# Designing a minibinder against a histidine phosphatase family protein

The target is a histidine phosphatase family protein from Rhodobacterales.

Target sequence: MTKRLILMRHAESGWKGSEVDDHDRCLTQQGVSDAHAGGAWLAKKAHLPDVALVSTSRRTRETLTAAQENMPDCAVGFLPELYLGSPGRLLSVLQQRSENTVMMIAHNPGIAALAAGLLAGRFPHPQFRTYPSGAISVIDFDLTSWSDIQPASGLATDFVIPSEF

Starting binder sequence: MSFDWNELQKEIRIEQYRQKLIEHGLDPNNVKFIFEYFRDSDGRIVVELVKVPGSDIPIRDLI

A model of the two together, with the target as the first chain:
């Protein structure tokens, strides 16, 4: 009946050195703190995923680890398809799921584009489209199956940035 | 229905770069965005360095 999507952008990440692998960038100290607080916010709001689908990058994995300190355990999938994934790539991953509440931890600009394209209207938060590090969207759908999800059909229940936790 | 996810992503990417320029004290209205695809050490396409005169905004701040 109601399916829920939780879209979290990884928390604040550090700078690359002179020889850098983007996949291995880690969270800053502030990023760890923000991810920890984001998990507490999810638990406080009872936005608890049945599964977390997480990009394989270090910064998305570290975001999950910090957030889960304040959340009950859930199933976790680490998916290379989510790393710097387009909104279409992220959507195709979601369409294969059967869980009622799915969390995705991924990257801009794809995660912001997916959130915006799934909404039935415009969300009034001034940073919704810029989607800062650590931002979380909670979007509800009246769906029997994720494979039936359509653009512009979701209701944004929440959007929050780390300063608002 | 024919929803254009690619065009939406491009719009959002431009908005995100404009906001980043503003945060660094730059005027985004004098910028022509050129999207250049670069690969990281894993071979993945990392979408772009934006060419902006007088700015060297690291690509990883945007992803």
């Amino acid at each position: 009946m109601t399916k829920r999507l939780i879209l979290m952008r990884h928390a604040e990440s550090g700078w690359k050195g002179s020889e850098v692998d983007d996949h291995d960038r880690c969270l800053t100290q502030q990023g760890v703190s923000d991810a920890h607080a984001g998990g507490a916010w999810l638990a406080k709001k009872a936005h608890l995923p049945d599964v977390a689908l997480v990009s394989t990058s270090r910064r998305t994995r570290e975001t999950l680890t910090a957030a889960q300190e304040n959340m009950p355990d859930c199933a976790v999938g680490f998916l290379p398809e989510l790393y710097l994934g387009s909104p279409g790539r992220l959507l195709s991953v979601l369409q294969q799921r059967s869980e009622n509440t799915v969390m995705m931890i991924a990257h801009n600009p794809g995660i912001a584009a997916l959130a915006a394209g799934l909404l039935a209207g415009r969300f009034p938060h001034p940073q919704f489209r810029t989607y800062p590090s650590g931002a979380i969207s909670v979007i509800d759908f009246d769906l029997t199956s994720w494979s039936d999800i359509q653009p512009a059909s979701g209701l944004a229940t929440d959007f929050v940035i780390p300063s608002e936790f | 229905m024919s929803f254009d996810w690619n065009e939406l992503q491009k719009e959002i990417r431009i908005e995100q770069y404009r906001q980043k320029l503003i945060e660094h004290g730059l005027d985004p209205n004098n910028v022509k965005f050129i999207f250049e695809y670069f690969r990281d050490s894993d071979g993945r396409i990392v979408v772009e360095l934006v060419k902006v005169p007088g700015s060297d905004i690291p690509i990883r701040d945007l992803i």

All structures and binding effects described here are computed predictions that only experiments could confirm.

## 1. W5->T/D42->H/L62->E

The starting binder is the first template. Its W5 nestles among target P87, L91, L114, G117, L118 and P151, L62 grazes target R9 and N108, and D42 has no stable partner. What happens when all three change?

The variant ranks far lower, with no reliable bound structure. Small, polar threonine probably cannot fill tryptophan's hydrophobic pocket, though the other swaps may contribute.

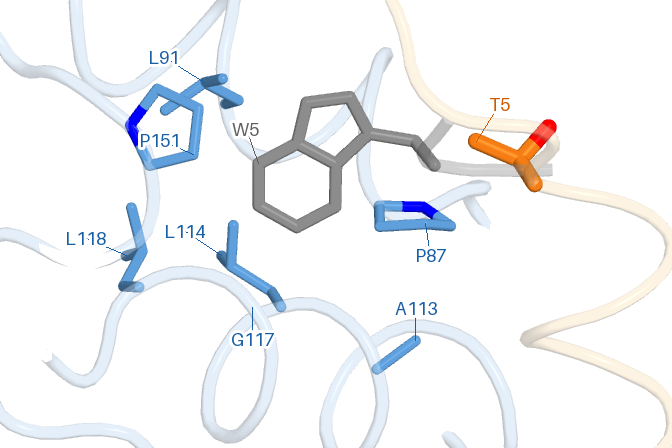
W5->T, overlaid on the template's pose, with the old side chain gray, the new one orange and target residues, including P87, L91 and L114, blue. Throughout, dashed lines are the polar contacts of just the one model drawn; the text follows the consensus of the predictions, so the two can differ.

## 2. Q9->Y/V50->T/R60->S

Binder Q9, on the first helix, lies against target P87, P109 and A113. Loop residue R60 touches target W15 and R25, while strand residue V50 makes no lasting contact. How do these swaps fare?

They are expected to enhance affinity greatly, and this variant becomes the template. Y9 rests on both prolines, S60 only brushes its partners, and T50 stays uninvolved. Elsewhere, binder D40 and D42 gain salt bridges to target R89, and S41 hydrogen-bonds to it. That charge pairing may explain the gain, but no single swap can be credited.

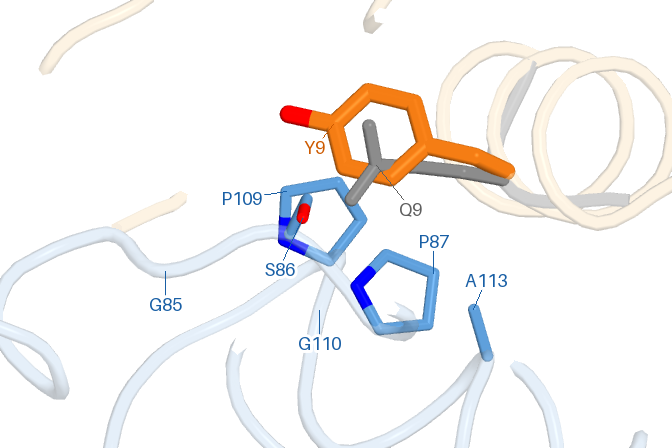
Q9->Y beside target P87, P109 and A113.

## 3. F3->L/Q16->R

Binder F3 leans on target G117 and P151, while helical Q16 hydrogen-bonds to target N108 and the backbone of R129 and T130. What do leucine and arginine do here?

They underperform badly in silico, leaving the binding mode uncertain. Arginine's side chain cannot accept hydrogen bonds as glutamine's does, and leucine offers less surface than phenylalanine; either could matter.

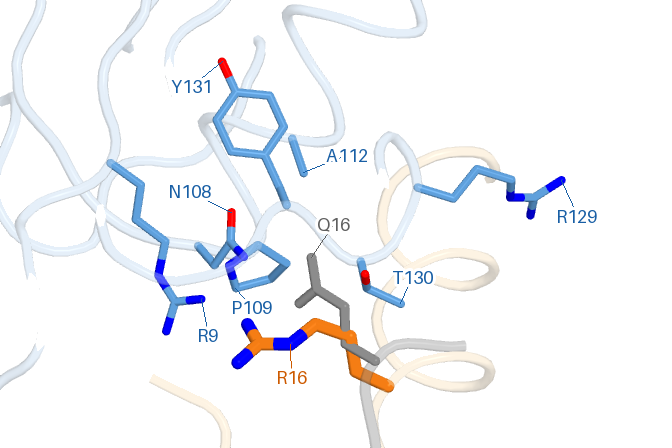
Q16->R near target N108, R129 and T130.

## 4. E11->K/E15->M/R44->L

Binder E11 and E15 form salt bridges with target R129. On the second strand, R44 touches target G88, close to the like-charged R89. What follows from changing these charges?

Predicted affinity falls sharply. K11 has no steady partner, M15 lies against target R129 and T130, and L44 meets target P87. Losing the salt bridges probably outweighs any relief from repulsion.

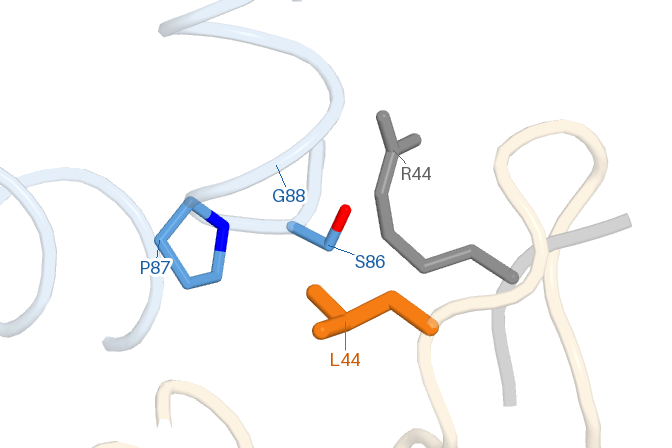
R44->L by target S86, P87 and G88, with the old binder overlaid on the new pose.

## 5. Y9->Q/I12->M/E15->Q

Along the binder helix, Y9 touches target P87 and P109, I12 fits against target A112, A113 and R129, and E15 pairs with that arginine. How does this combination compare?

It ranks far below the template. Q9 regains target A113, M12 additionally reaches A116, and Q15 hydrogen-bonds to R129 without a salt bridge. Binder Q16 also loses hold of target N108 and P109, suggesting that the extra packing cannot repay weakened polar contacts.

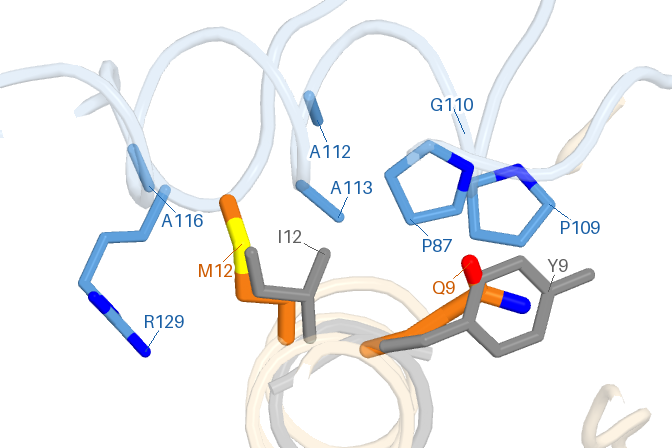
I12->M and Y9->Q among target P87, P109, A113 and R129.

## 6. L8->I/P58->D

Binder L8 sits on target A113 and A116, while loop residue P58 has no regular contact. What is the effect of a leucine isomer and an added acid?

The pair is expected to reduce affinity. I8 keeps only A113, D58 skims target W15, and binder Q16 loses target P109. Isoleucine branches nearer the backbone, which may suit this helical position less well.

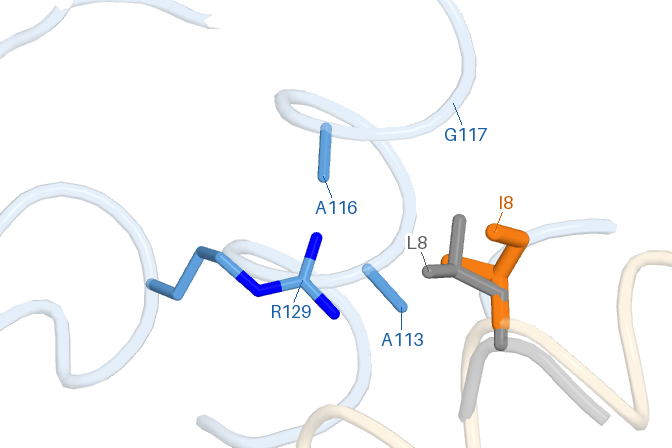
L8->I facing target A113 and A116.

## 7. E11->Y/R44->W/I63->F

Binder E11 pairs with target R129, and R44 touches target G88. Terminal I63 rests on target D22 and L84, its backbone hydrogen-bonding to H10 and R59. How do three aromatics perform?

The variant strongly underperforms in silico. Y11 lies against R129 and W44 engages target S86, P87 and G88, but F63 disengages. Binder W5, L8 and E15 also lose some packing, so the rings may disturb the overall fit besides costing a salt bridge.

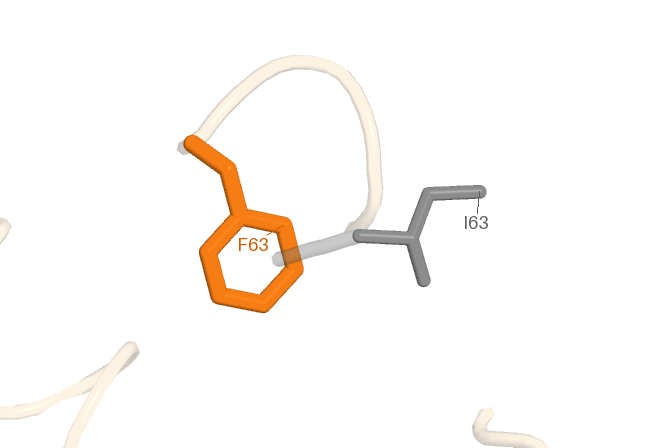
I63->F, with the old binder overlaid on the new pose and no target residue near enough to draw.

## 8. W5->N/R13->S/Q16->W

Binder W5 fills the hydrophobic pocket, R13 touches target P109, and Q16 bonds to target N108, R129 and T130. What comes of replacing them together?

The ranking drops steeply, and no dependable complex emerges. Plausibly, asparagine is too small and polar for the pocket, while tryptophan is too bulky for glutamine's site.

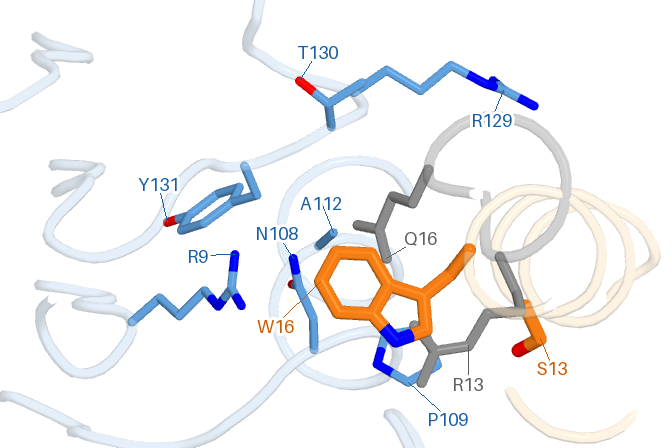
Q16->W and R13->S near target N108, P109 and T130.

## 9. D42->F/I63->H

Binder D42 forms a loop salt bridge with target R89, and I63 contacts target H10, D22, R59 and L84. Where does this variant land?

It ranks about level with the template, which stays. F42 finds target E81, while both the salt bridge and binder S41's bond to R89 disappear. H63 keeps L84, and its backbone bonds to target R9, H10 and N108. Gains and losses may cancel.

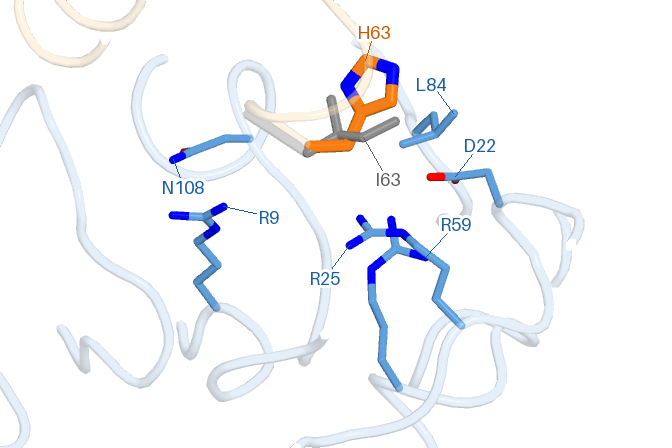
I63->H among target R9, L84 and N108.

## 10. Y9->R/I63->H

Binder Y9 covers target P87 and P109, and I63 still meets target H10, D22, R59 and L84. What if the histidine arrives with an arginine at position 9?

This variant ranks higher and becomes the template. Binder R9 touches only P109. H63 keeps H10 and L84 and adds a backbone-to-backbone hydrogen bond with target N108, while binder R44 gains a bond to target S92. These additions may help because the R89 contacts survive, although neither swap is tested alone.

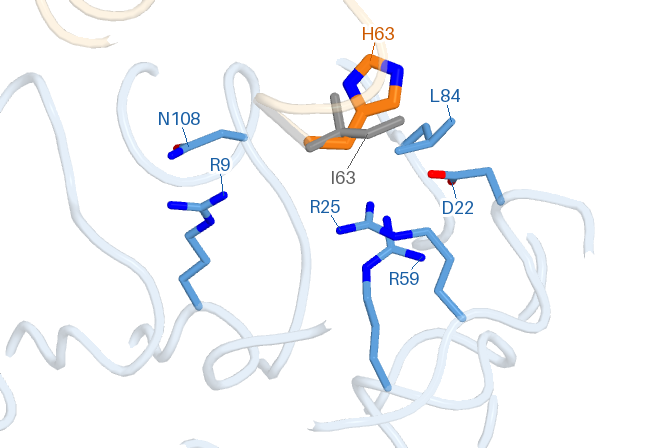
I63->H beside target D22, R59, L84 and N108.

## 11. W5->F/E11->D/I12->T

Binder W5 occupies the pocket, E11 pairs with target R129, and I12 contacts target A112, A113 and R129. How do smaller side chains fare?

They are expected to reduce affinity severely, and the binder cannot be placed with confidence. Shortening three residues along one helix may leave it unable to reach its partners.

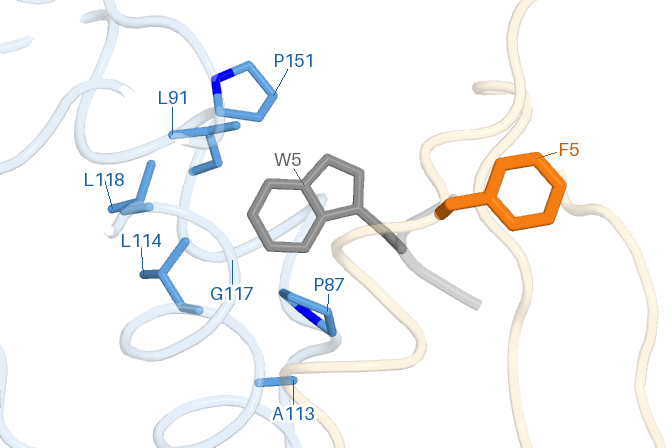
W5->F, overlaid on the template's pose, amid target L91, L114, L118 and P151.

## 12. Q16->L/Q19->A

Binder Q16 hydrogen-bonds to target N108, R129 and T130, and Q19 leans on T130. What happens when both become nonpolar?

The result ranks much lower. L16 fits against target N108, P109 and T130 without hydrogen bonds, and A19 loses contact. Binder S41's bond to target R89 also goes. Covering polar groups without bonding to them is a likely cost.

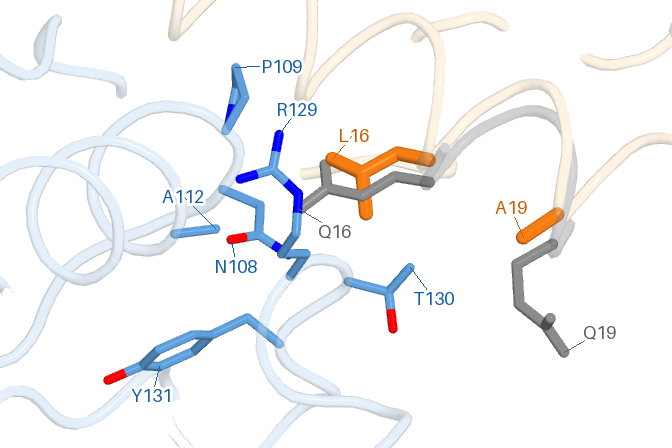
Q16->L and Q19->A near target N108, R129 and T130.

## 13. F3->V/W5->F/H63->I

Binder F3 and W5 share target G117 and P151, with W5 extending through the pocket to L118. Binder H63 contacts target H10, L84 and N108. What do two smaller hydrophobes and the original terminus deliver?

They underperform by a wide margin in silico. V3 retains only P151, and F5 touches target A113 but misses L118 and P151. I63 trades N108 for target R9 and H107, and binder D40 loses its salt bridge. An underfilled pocket is one plausible cause.

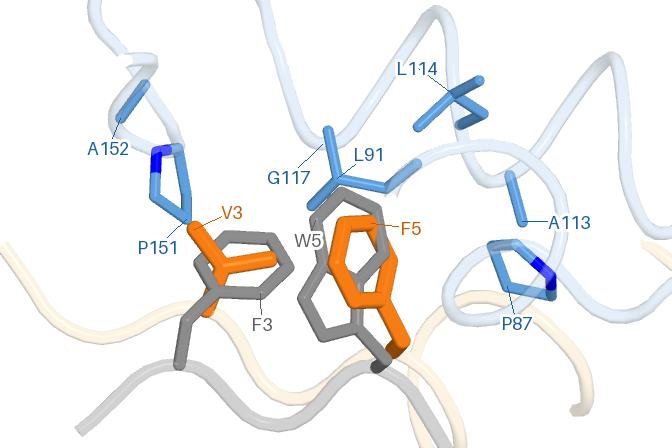
W5->F and F3->V among target L91, L114, G117 and P151.

## 14. R44->E/H63->L

Binder R44 touches target G88 and bonds to S92, near the positive R89. H63 meets target H10, L84 and N108. How does a charge reversal with a terminal leucine compare?

Expected affinity is much reduced. E44 forms no lasting contact, even with R89, and L63 loses the N108 bond. The lost hydrogen bonds may matter more than the repulsion removed.

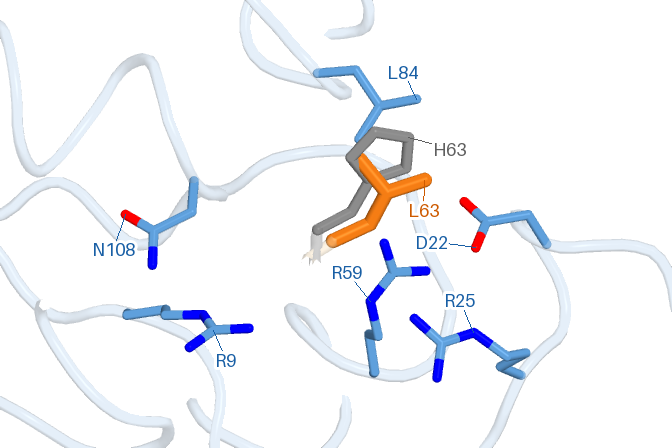
H63->L near target R59, L84 and N108.

## 15. F3->Y/Q16->K

Binder F3 rests on target G117 and P151, and Q16 bonds to target N108, R129 and T130. What do an added hydroxyl and a lysine bring?

The variant ranks far lower and has no trustworthy bound arrangement. Lysine probably cannot reproduce the amide's bonding, though tyrosine may share responsibility.

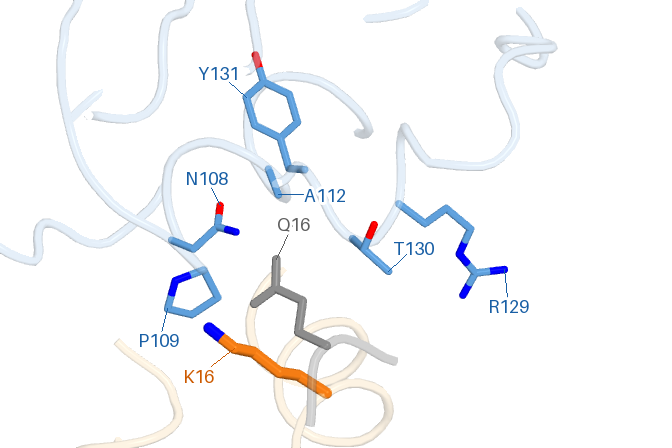
Q16->K beside target N108, R129 and T130.

## 16. L8->H/Q16->M

Binder L8 covers target A113 and A116, while Q16 holds the polar site around target N108. What results from histidine and methionine here?

Modelled affinity drops greatly, with no convincing placement on the target. Histidine may be too polar for the alanine patch, and methionine lacks glutamine's amide.

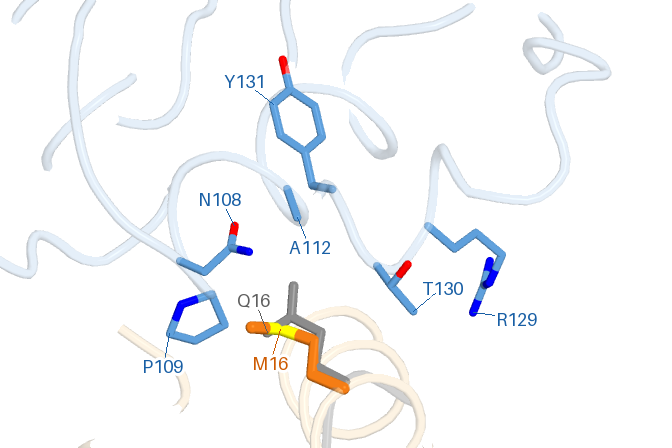
Q16->M near target N108, P109 and T130.

## What the predictions favor

The best design is variant 10, which ranks far higher than the start and carries Q9->R/V50->T/R60->S/I63->H relative to it.

Final sequence: MSFDWNELRKEIRIEQYRQKLIEHGLDPNNVKFIFEYFRDSDGRIVVELTKVPGSDIPISDLH

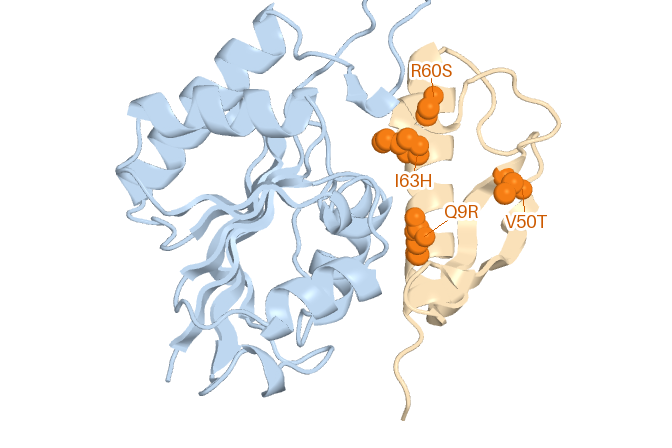
The final complex, with the target pale blue, the binder pale orange and side chains that differ from the start as orange spheres.

Because swaps always come in groups, preferences at single positions are inferences. The predictions favor a binder helix anchored by large aromatics, W5 and nearby F3, at the target's hydrophobic pocket. Aliphatic L8 and I12 cover the target's alanines, acidic E11 and E15 pair with target R129, and Q16 offers an amide to target N108 and the backbone of R129 and T130.

Beyond the helix, they favor binder D40, S41 and D42 around target R89, binder R44 reaching target S92, and a terminal H63 whose backbone bonds to target H10 and N108. Binder position 9 accommodates tyrosine or arginine against target P109. The predictions disfavor shrinking W5, replacing Q16, or exchanging the helix's salt bridges for extra nonpolar packing.